# Refining a minibinder against acylphosphatase

The starting design is a 64-residue minibinder that lays two helices against an acylphosphatase from Betaproteobacteria.

Target sequence: MPELHVIVSGRVQGVGFRDATQDMGQQLGLAGWVRNRSDGTVQVYARGEAPMLGELRAWLASGPPLARVDGVLDLPVSGNERSISPSQSFARLPTL

Starting design: SKEEEIGELAKAGYKIIKEIGKFVYEILLKSGVSESEAEKIVHKLSRPLTKLLRKVIKELRESQ

Here is the predicted structure of the unmutated complex.
């Protein structure tokens, strides 16, 4: 199953990014999760159909209205990211 | 490819929706709406625009 794992950088915390990402992932029928990181970035993992992952990636480049996205950086996918979301839901996780 | 072109259109469309939201937010603040209320209004406006864009994308994908 195709997967997406990214770090989103910019002014992306405190602007509703996690809730908006969760909503978009659910609308696209993707499973995964989103969380803030202590370095000020937002981390997103998703799995599902490749065209829907492409739409999520396209949306993440802009984010919600009050965000300023400076970059979306791809990360490797490991078993840790998959194991956090074993269901078909899109979750918000605690800040790491 | 056609999927790459659709991806670029989606990216542009989501950027336009975001810019509309920023514009409306600024107007609401100037009109005396609180920050928290302006955020709620802009998020409510963004959802139907996003659904419309996703419908257009789906139709383009299916026509190809």

All structures and binding outcomes here are computed predictions, not laboratory measurements.

On binder helix 1, Y14 rests against target M24, A58 and W59, while K18 hydrogen-bonds to the backbone of target S62 and A67. Binder K22, Y25, E39 and V42 gather around the target loop at P65 and L66. On helix 2, binder R47 and R61 form salt bridges with target D23 and E55, respectively, and R54 hydrogen-bonds to target Q27.

Each mutant is built on and compared with the working design, the best so far. Changes always refer to binder residues.

## K51Q+R61Q

On helix 2, K51 grazes target Q27, while R61 lies against target P51 and pairs with E55. From the prediction, it seems that this mutant binds less strongly than the starting design, which stays. Neutral Q61 gives up the salt bridge, a plausible cause, though the two changes are not separated.

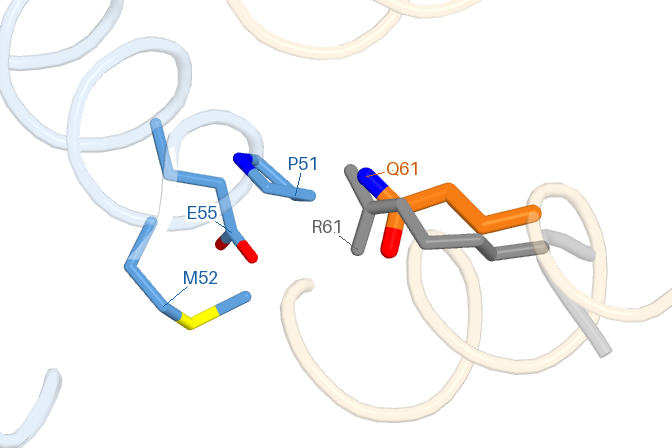
R61Q beside target P51, M52 and E55, with the old side chain gray, the new one orange and target residues blue. These views use one predicted model apiece and draw its polar contacts as dashes; the discussion ignores those that don't recur across predictions.

## K15M

K15, on helix 1, only brushes target S62. With K15M, the modelled binder appears to hold the target less tightly, so lysine stays. Methionine brushes the same residue, and the contacts do not explain the loss.

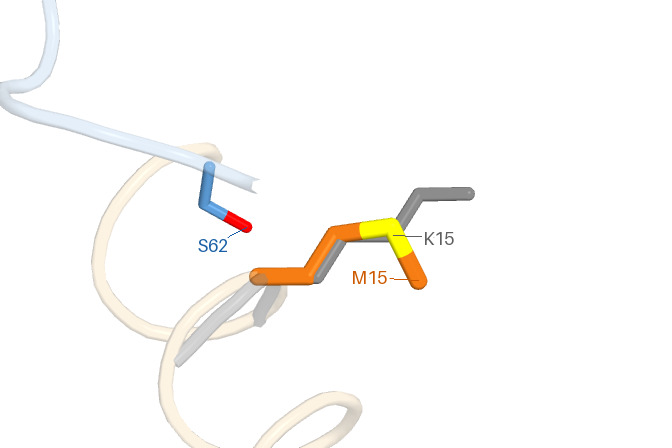
K15M beside target S62.

## R61I

This mutant changes only R61, the partner of target P51 and E55. The prediction flags a possible affinity loss, and the change is dropped. Isoleucine finds no lasting contact, suggesting that arginine's reach and charge matter here.

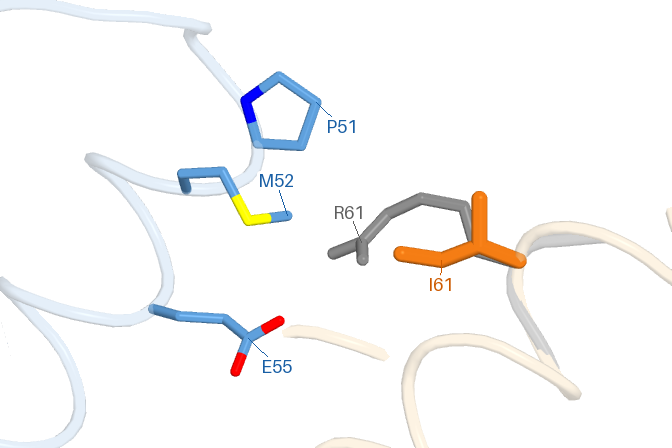
R61I with target P51, M52 and E55.

## Y14F

Y14 sits against target M24, A58 and W59. If we remove its hydroxyl with Y14F, we see tighter predicted binding, and F14 joins the working design. The ring keeps the same neighbors, so this nonpolar patch may simply prefer a side chain with no polar group to satisfy.

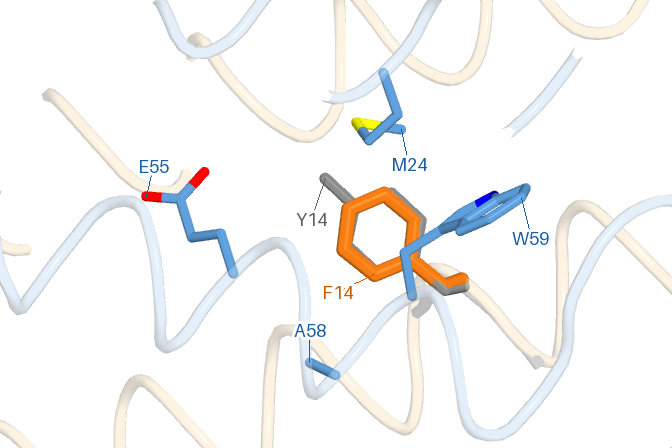
Y14F among target M24, E55, A58 and W59.

## K15S+R61L

K15 skims target S62, and R61 engages target P51 and E55. Here's the deal with this mutant: it is predicted to bind far worse, and is set aside. S15 still skims its neighbor, but L61 cannot form the salt bridge. Both positions have suffered from single changes, so both may contribute.

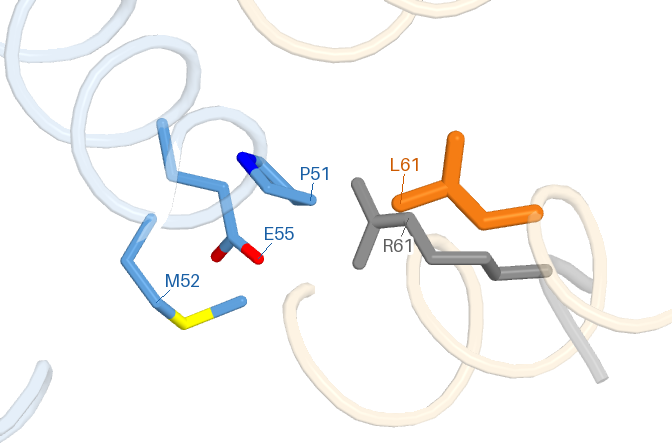
R61L near target P51, M52 and E55.

## K51R

K51 makes only glancing contact with target Q27. The mutant seems, in the model, to bind about as strongly as the working design, which keeps lysine. Arginine preserves both the charge and the light contact, probably leaving little to distinguish them.

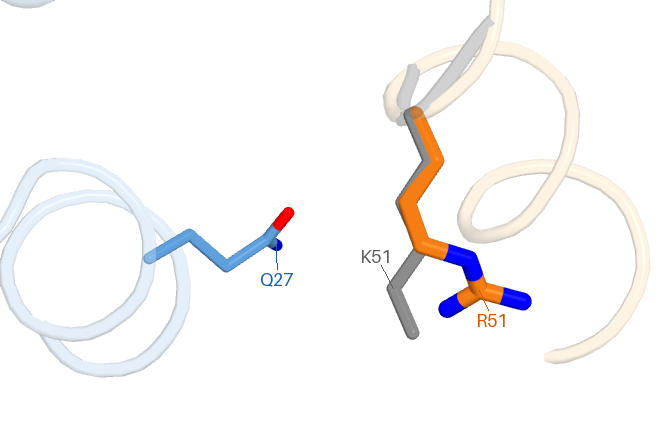
K51R beside target Q27.

## G21D

G21, on helix 1, lies just within reach of target P65. With G21D, predicted binding is less tight, so glycine remains. Aspartate does press against the proline, but placing a charge beside a nonpolar ring may cost more than the contact returns.

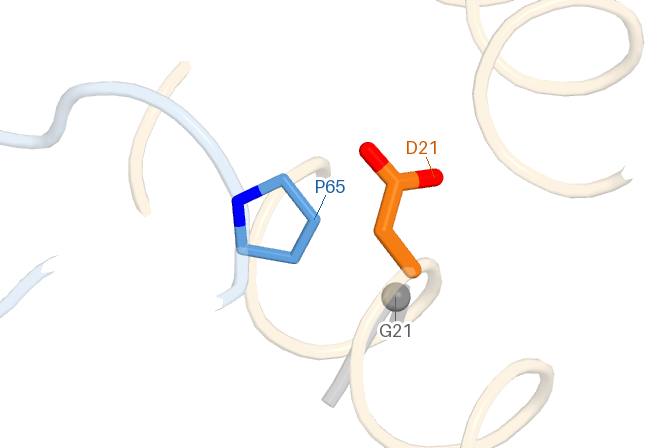
G21D next to target P65.

## E39A+R54K

On helix 2, E39 leans on target L66. Binder R54 hydrogen-bonds to the backbone of target Q27, contacts L28 and pairs with E55. The prediction flags a possible large affinity loss, and neither change is kept. The mutant cannot be placed reliably on the target, so there are no contacts to interpret, and either change could be responsible.

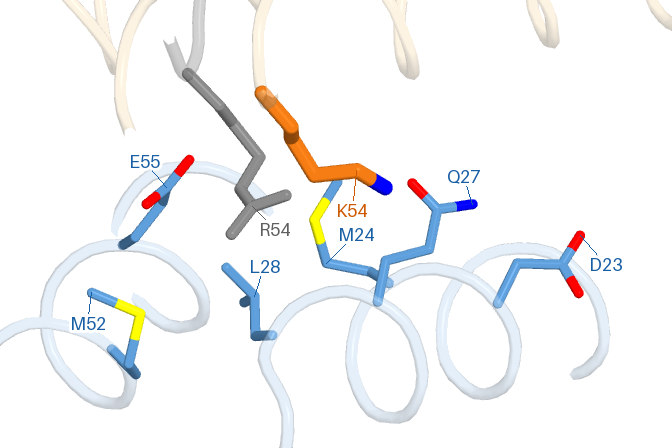
R54K with target D23, M24, Q27, L28, M52 and E55.

## K11A+H43N

K11, on helix 1, rests on target A58 and A61, while H43, on helix 2, has no consistent partner. Introducing both changes gives tighter computed binding, and both are carried forward.

A11 only grazes target A58, and N43 lightly meets the target loops at V15, G16, P64 and P65. Binder R47 and K51 also settle against target D23 and Q27, respectively. Smaller side chains may let the helices seat better, but neither change can be credited alone.

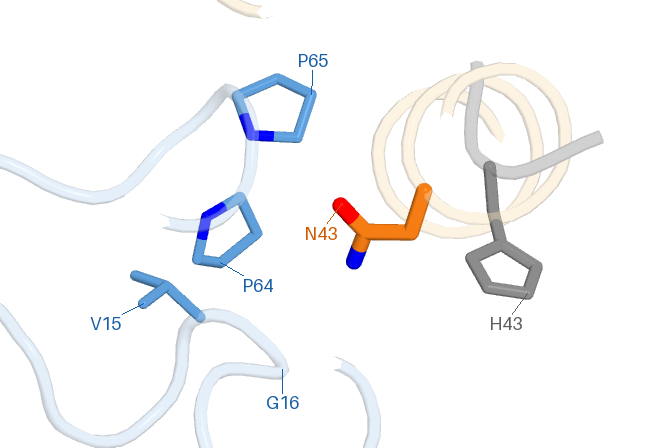
H43N facing target V15, G16, P64 and P65.

## R54M

R54 lies along target Q27 and L28, bonding to the Q27 backbone and pairing with E55. The verdict on this mutant is much worse predicted binding, so arginine stays. Methionine fits against target M24, Q27 and L28 but loses the hydrogen bond and salt bridge. Nonpolar contact apparently cannot replace them.

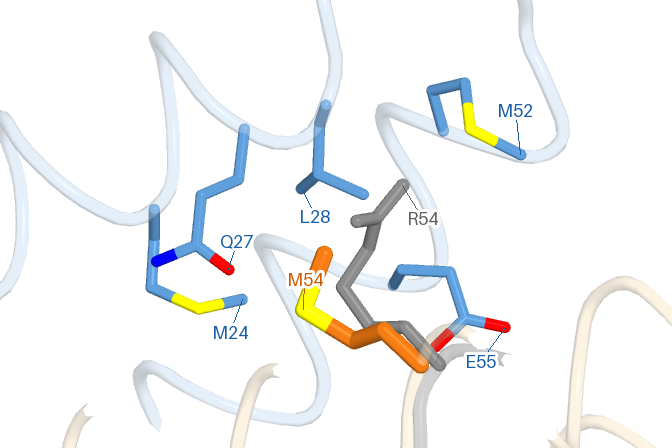
R54M among target M24, Q27, L28, M52 and E55.

## T50V

T50, on helix 2, contacts target M24. It seems from the model that T50V binds about as strongly as the working design, and it is not adopted. Valine has a similar shape and keeps the contact, suggesting that threonine's hydroxyl matters little.

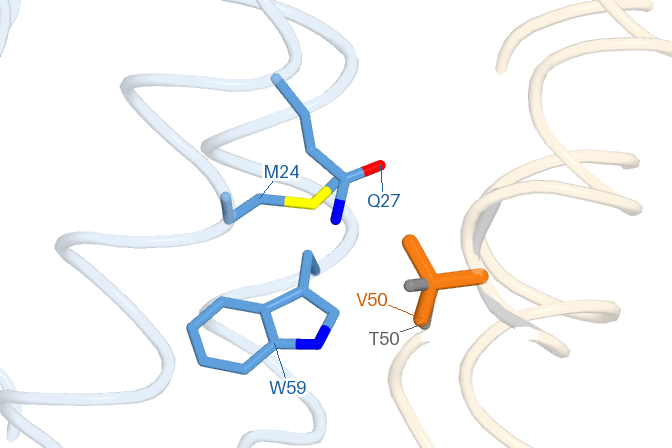
T50V with target M24, Q27 and W59.

## K15E+E39W

K15 brushes target S62, and E39 lies against target L66. With both changed, the binder is predicted to hold on far less tightly, and the pair is discarded. Yet E15 gains a hydrogen bond to target S62, and W39 spreads over target V15, G16 and L66. These contacts do not explain the loss; the charge reversal or the added bulk might.

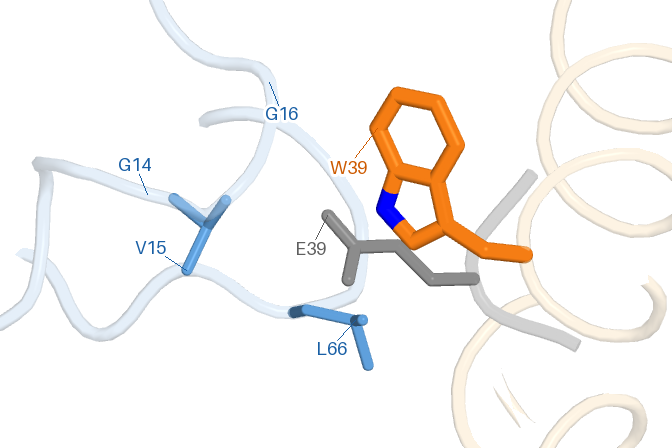
E39W near target G14, V15, G16 and L66.

## R61V

In the working design, R61 forms a salt bridge with target E55. R61V is flagged for a possible loss of predicted affinity, so arginine remains. Like isoleucine, valine makes no stable contact, again pointing to a need for a long, positive side chain.

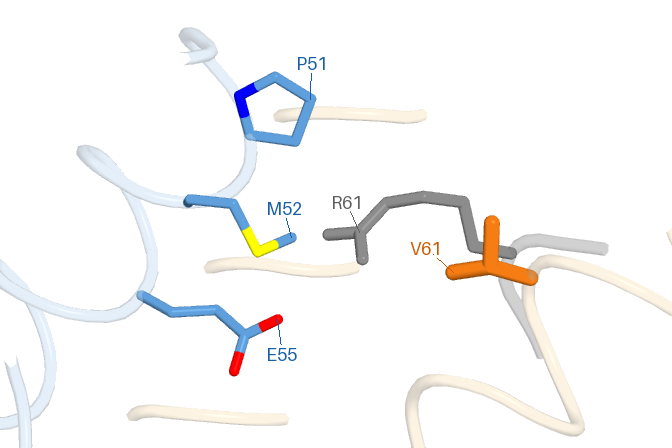
R61V beside target P51, M52 and E55.

## G7L

G7, early in helix 1, has no regular contact with the target. If we introduce leucine, we see tighter modelled binding, and L7 enters the working design. It nestles against target G54 and E55, while binder R61 gains a hydrogen bond to the backbone of target P51 and closer contact with E55. Leucine probably fills unused space, and may also steady the helix.

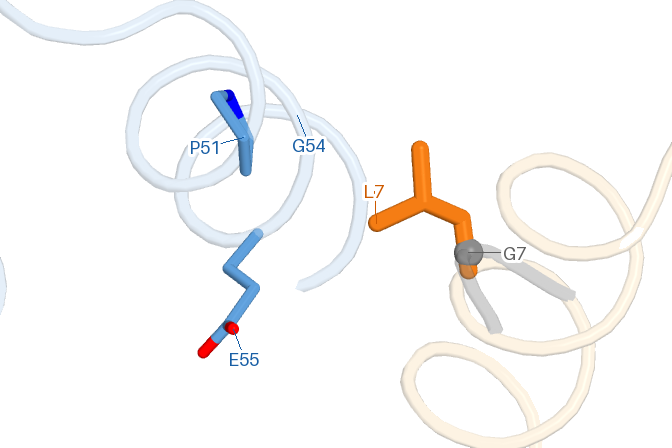
G7L facing target P51, G54 and E55.

## K22R+K51R

K22 rests against target P65, and K51 now against target Q27. Here's how this mutant fares: predicted binding is about the same, and both lysines stay. R22 hydrogen-bonds to the backbone of target P65 and A67, but binder R61 loses its newly gained contacts, so the effects may cancel.

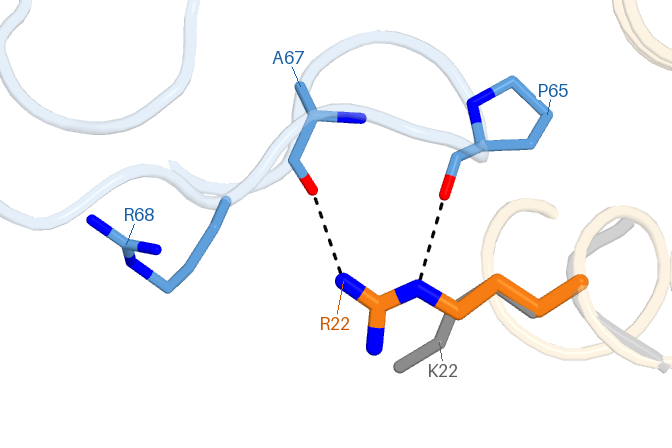
K22R with target P65, A67 and R68.

## Y25L

Y25, on helix 1, lies against target L66. The modelled mutant seems to bind less strongly than the working design, which retains tyrosine. Leucine still reaches that residue, but packing is lost elsewhere, at target M24, D23 and E55. The larger ring may help position the whole binder.

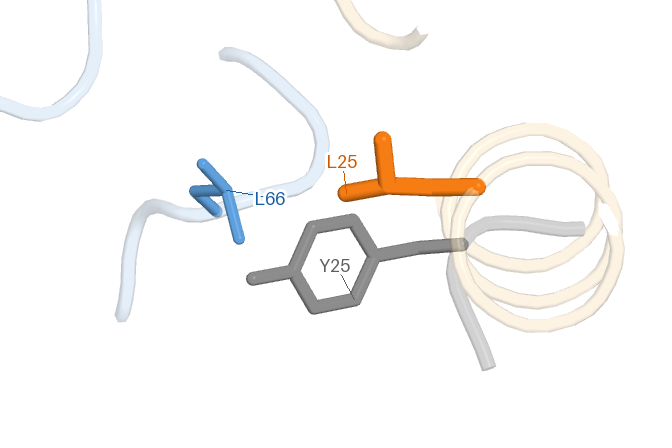
Y25L beside target L66.

## F14M

F14 occupies the patch formed by target M24, A58 and W59. With F14M, computed binding appears much less tight, and the change is dropped. Methionine keeps target A58 and W59 but loses M24, suggesting that a flexible chain fills this site less well than a flat ring.

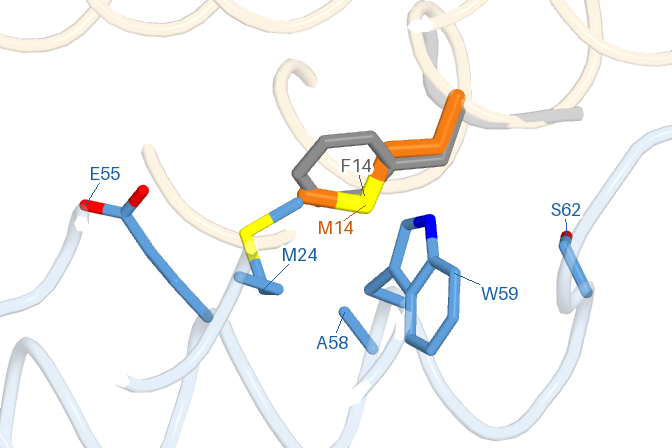
F14M among target M24, E55, A58, W59 and S62.

## F14W

This change enlarges the F14 ring that meets target M24, A58 and W59. The prediction flags a possible large drop in affinity, so phenylalanine stays. Tryptophan keeps target M24 and W59 but loses A58, and contacts shift along both binder helices. It may be too bulky to fit without disturbing them.

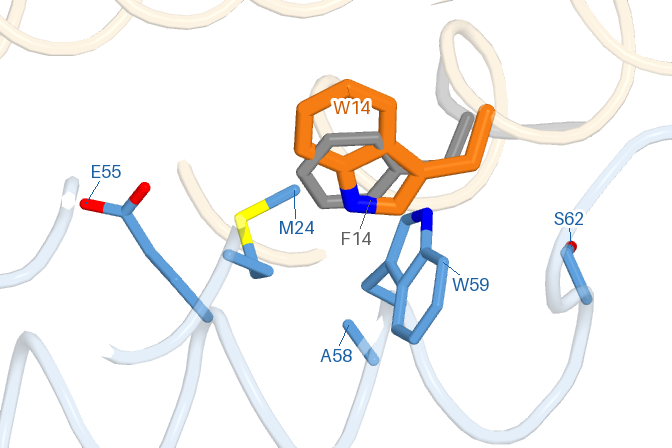
F14W among target M24, E55, A58, W59 and S62.

## The resulting design

The best design is G7L+K11A+Y14F+H43N. It is predicted to bind far better than the start, with a confidently modelled interface.

Final sequence: SKEEEILELAAAGFKIIKEIGKFVYEILLKSGVSESEAEKIVNKLSRPLTKLLRKVIKELRESQ

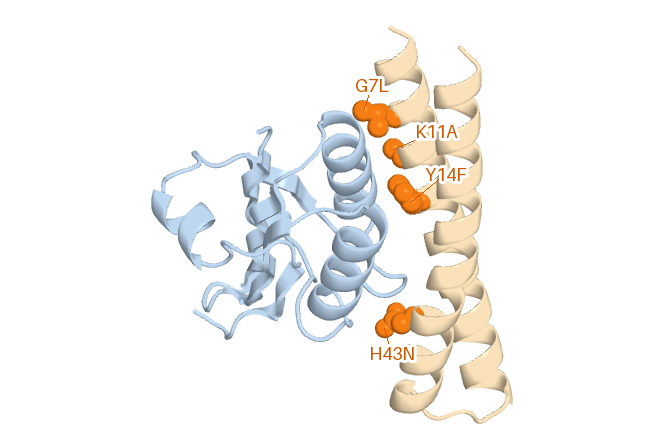
The final complex, with the target pale blue, the binder pale orange and side chains that differ from the start as orange spheres.

## What this target wants from a binder

On helix 1, the predictions favor well-sized nonpolar side chains: leucine at 7 against target G54 and E55, and phenylalanine at 14 against target M24, A58 and W59. Near target P65 and L66, they prefer glycine to aspartate at 21 and tyrosine to leucine at 25. Alanine at 11 and asparagine at 43 are favored as a pair.

On helix 2, they favor arginines at 54 and 61, which reach both target E55 and nearby backbone. Binder K18 and R47 add polar links to the target's S62 and A67 backbone and to its D23, though neither is varied here. Similar side chains appear tolerated at binder positions 22, 50 and 51.

The predictions argue against neutral replacements for binder R54 or R61, methionine or tryptophan at 14, and giving up K15. They also caution against chasing contacts for their own sake, since a side chain can touch more of the target while predicted binding weakens.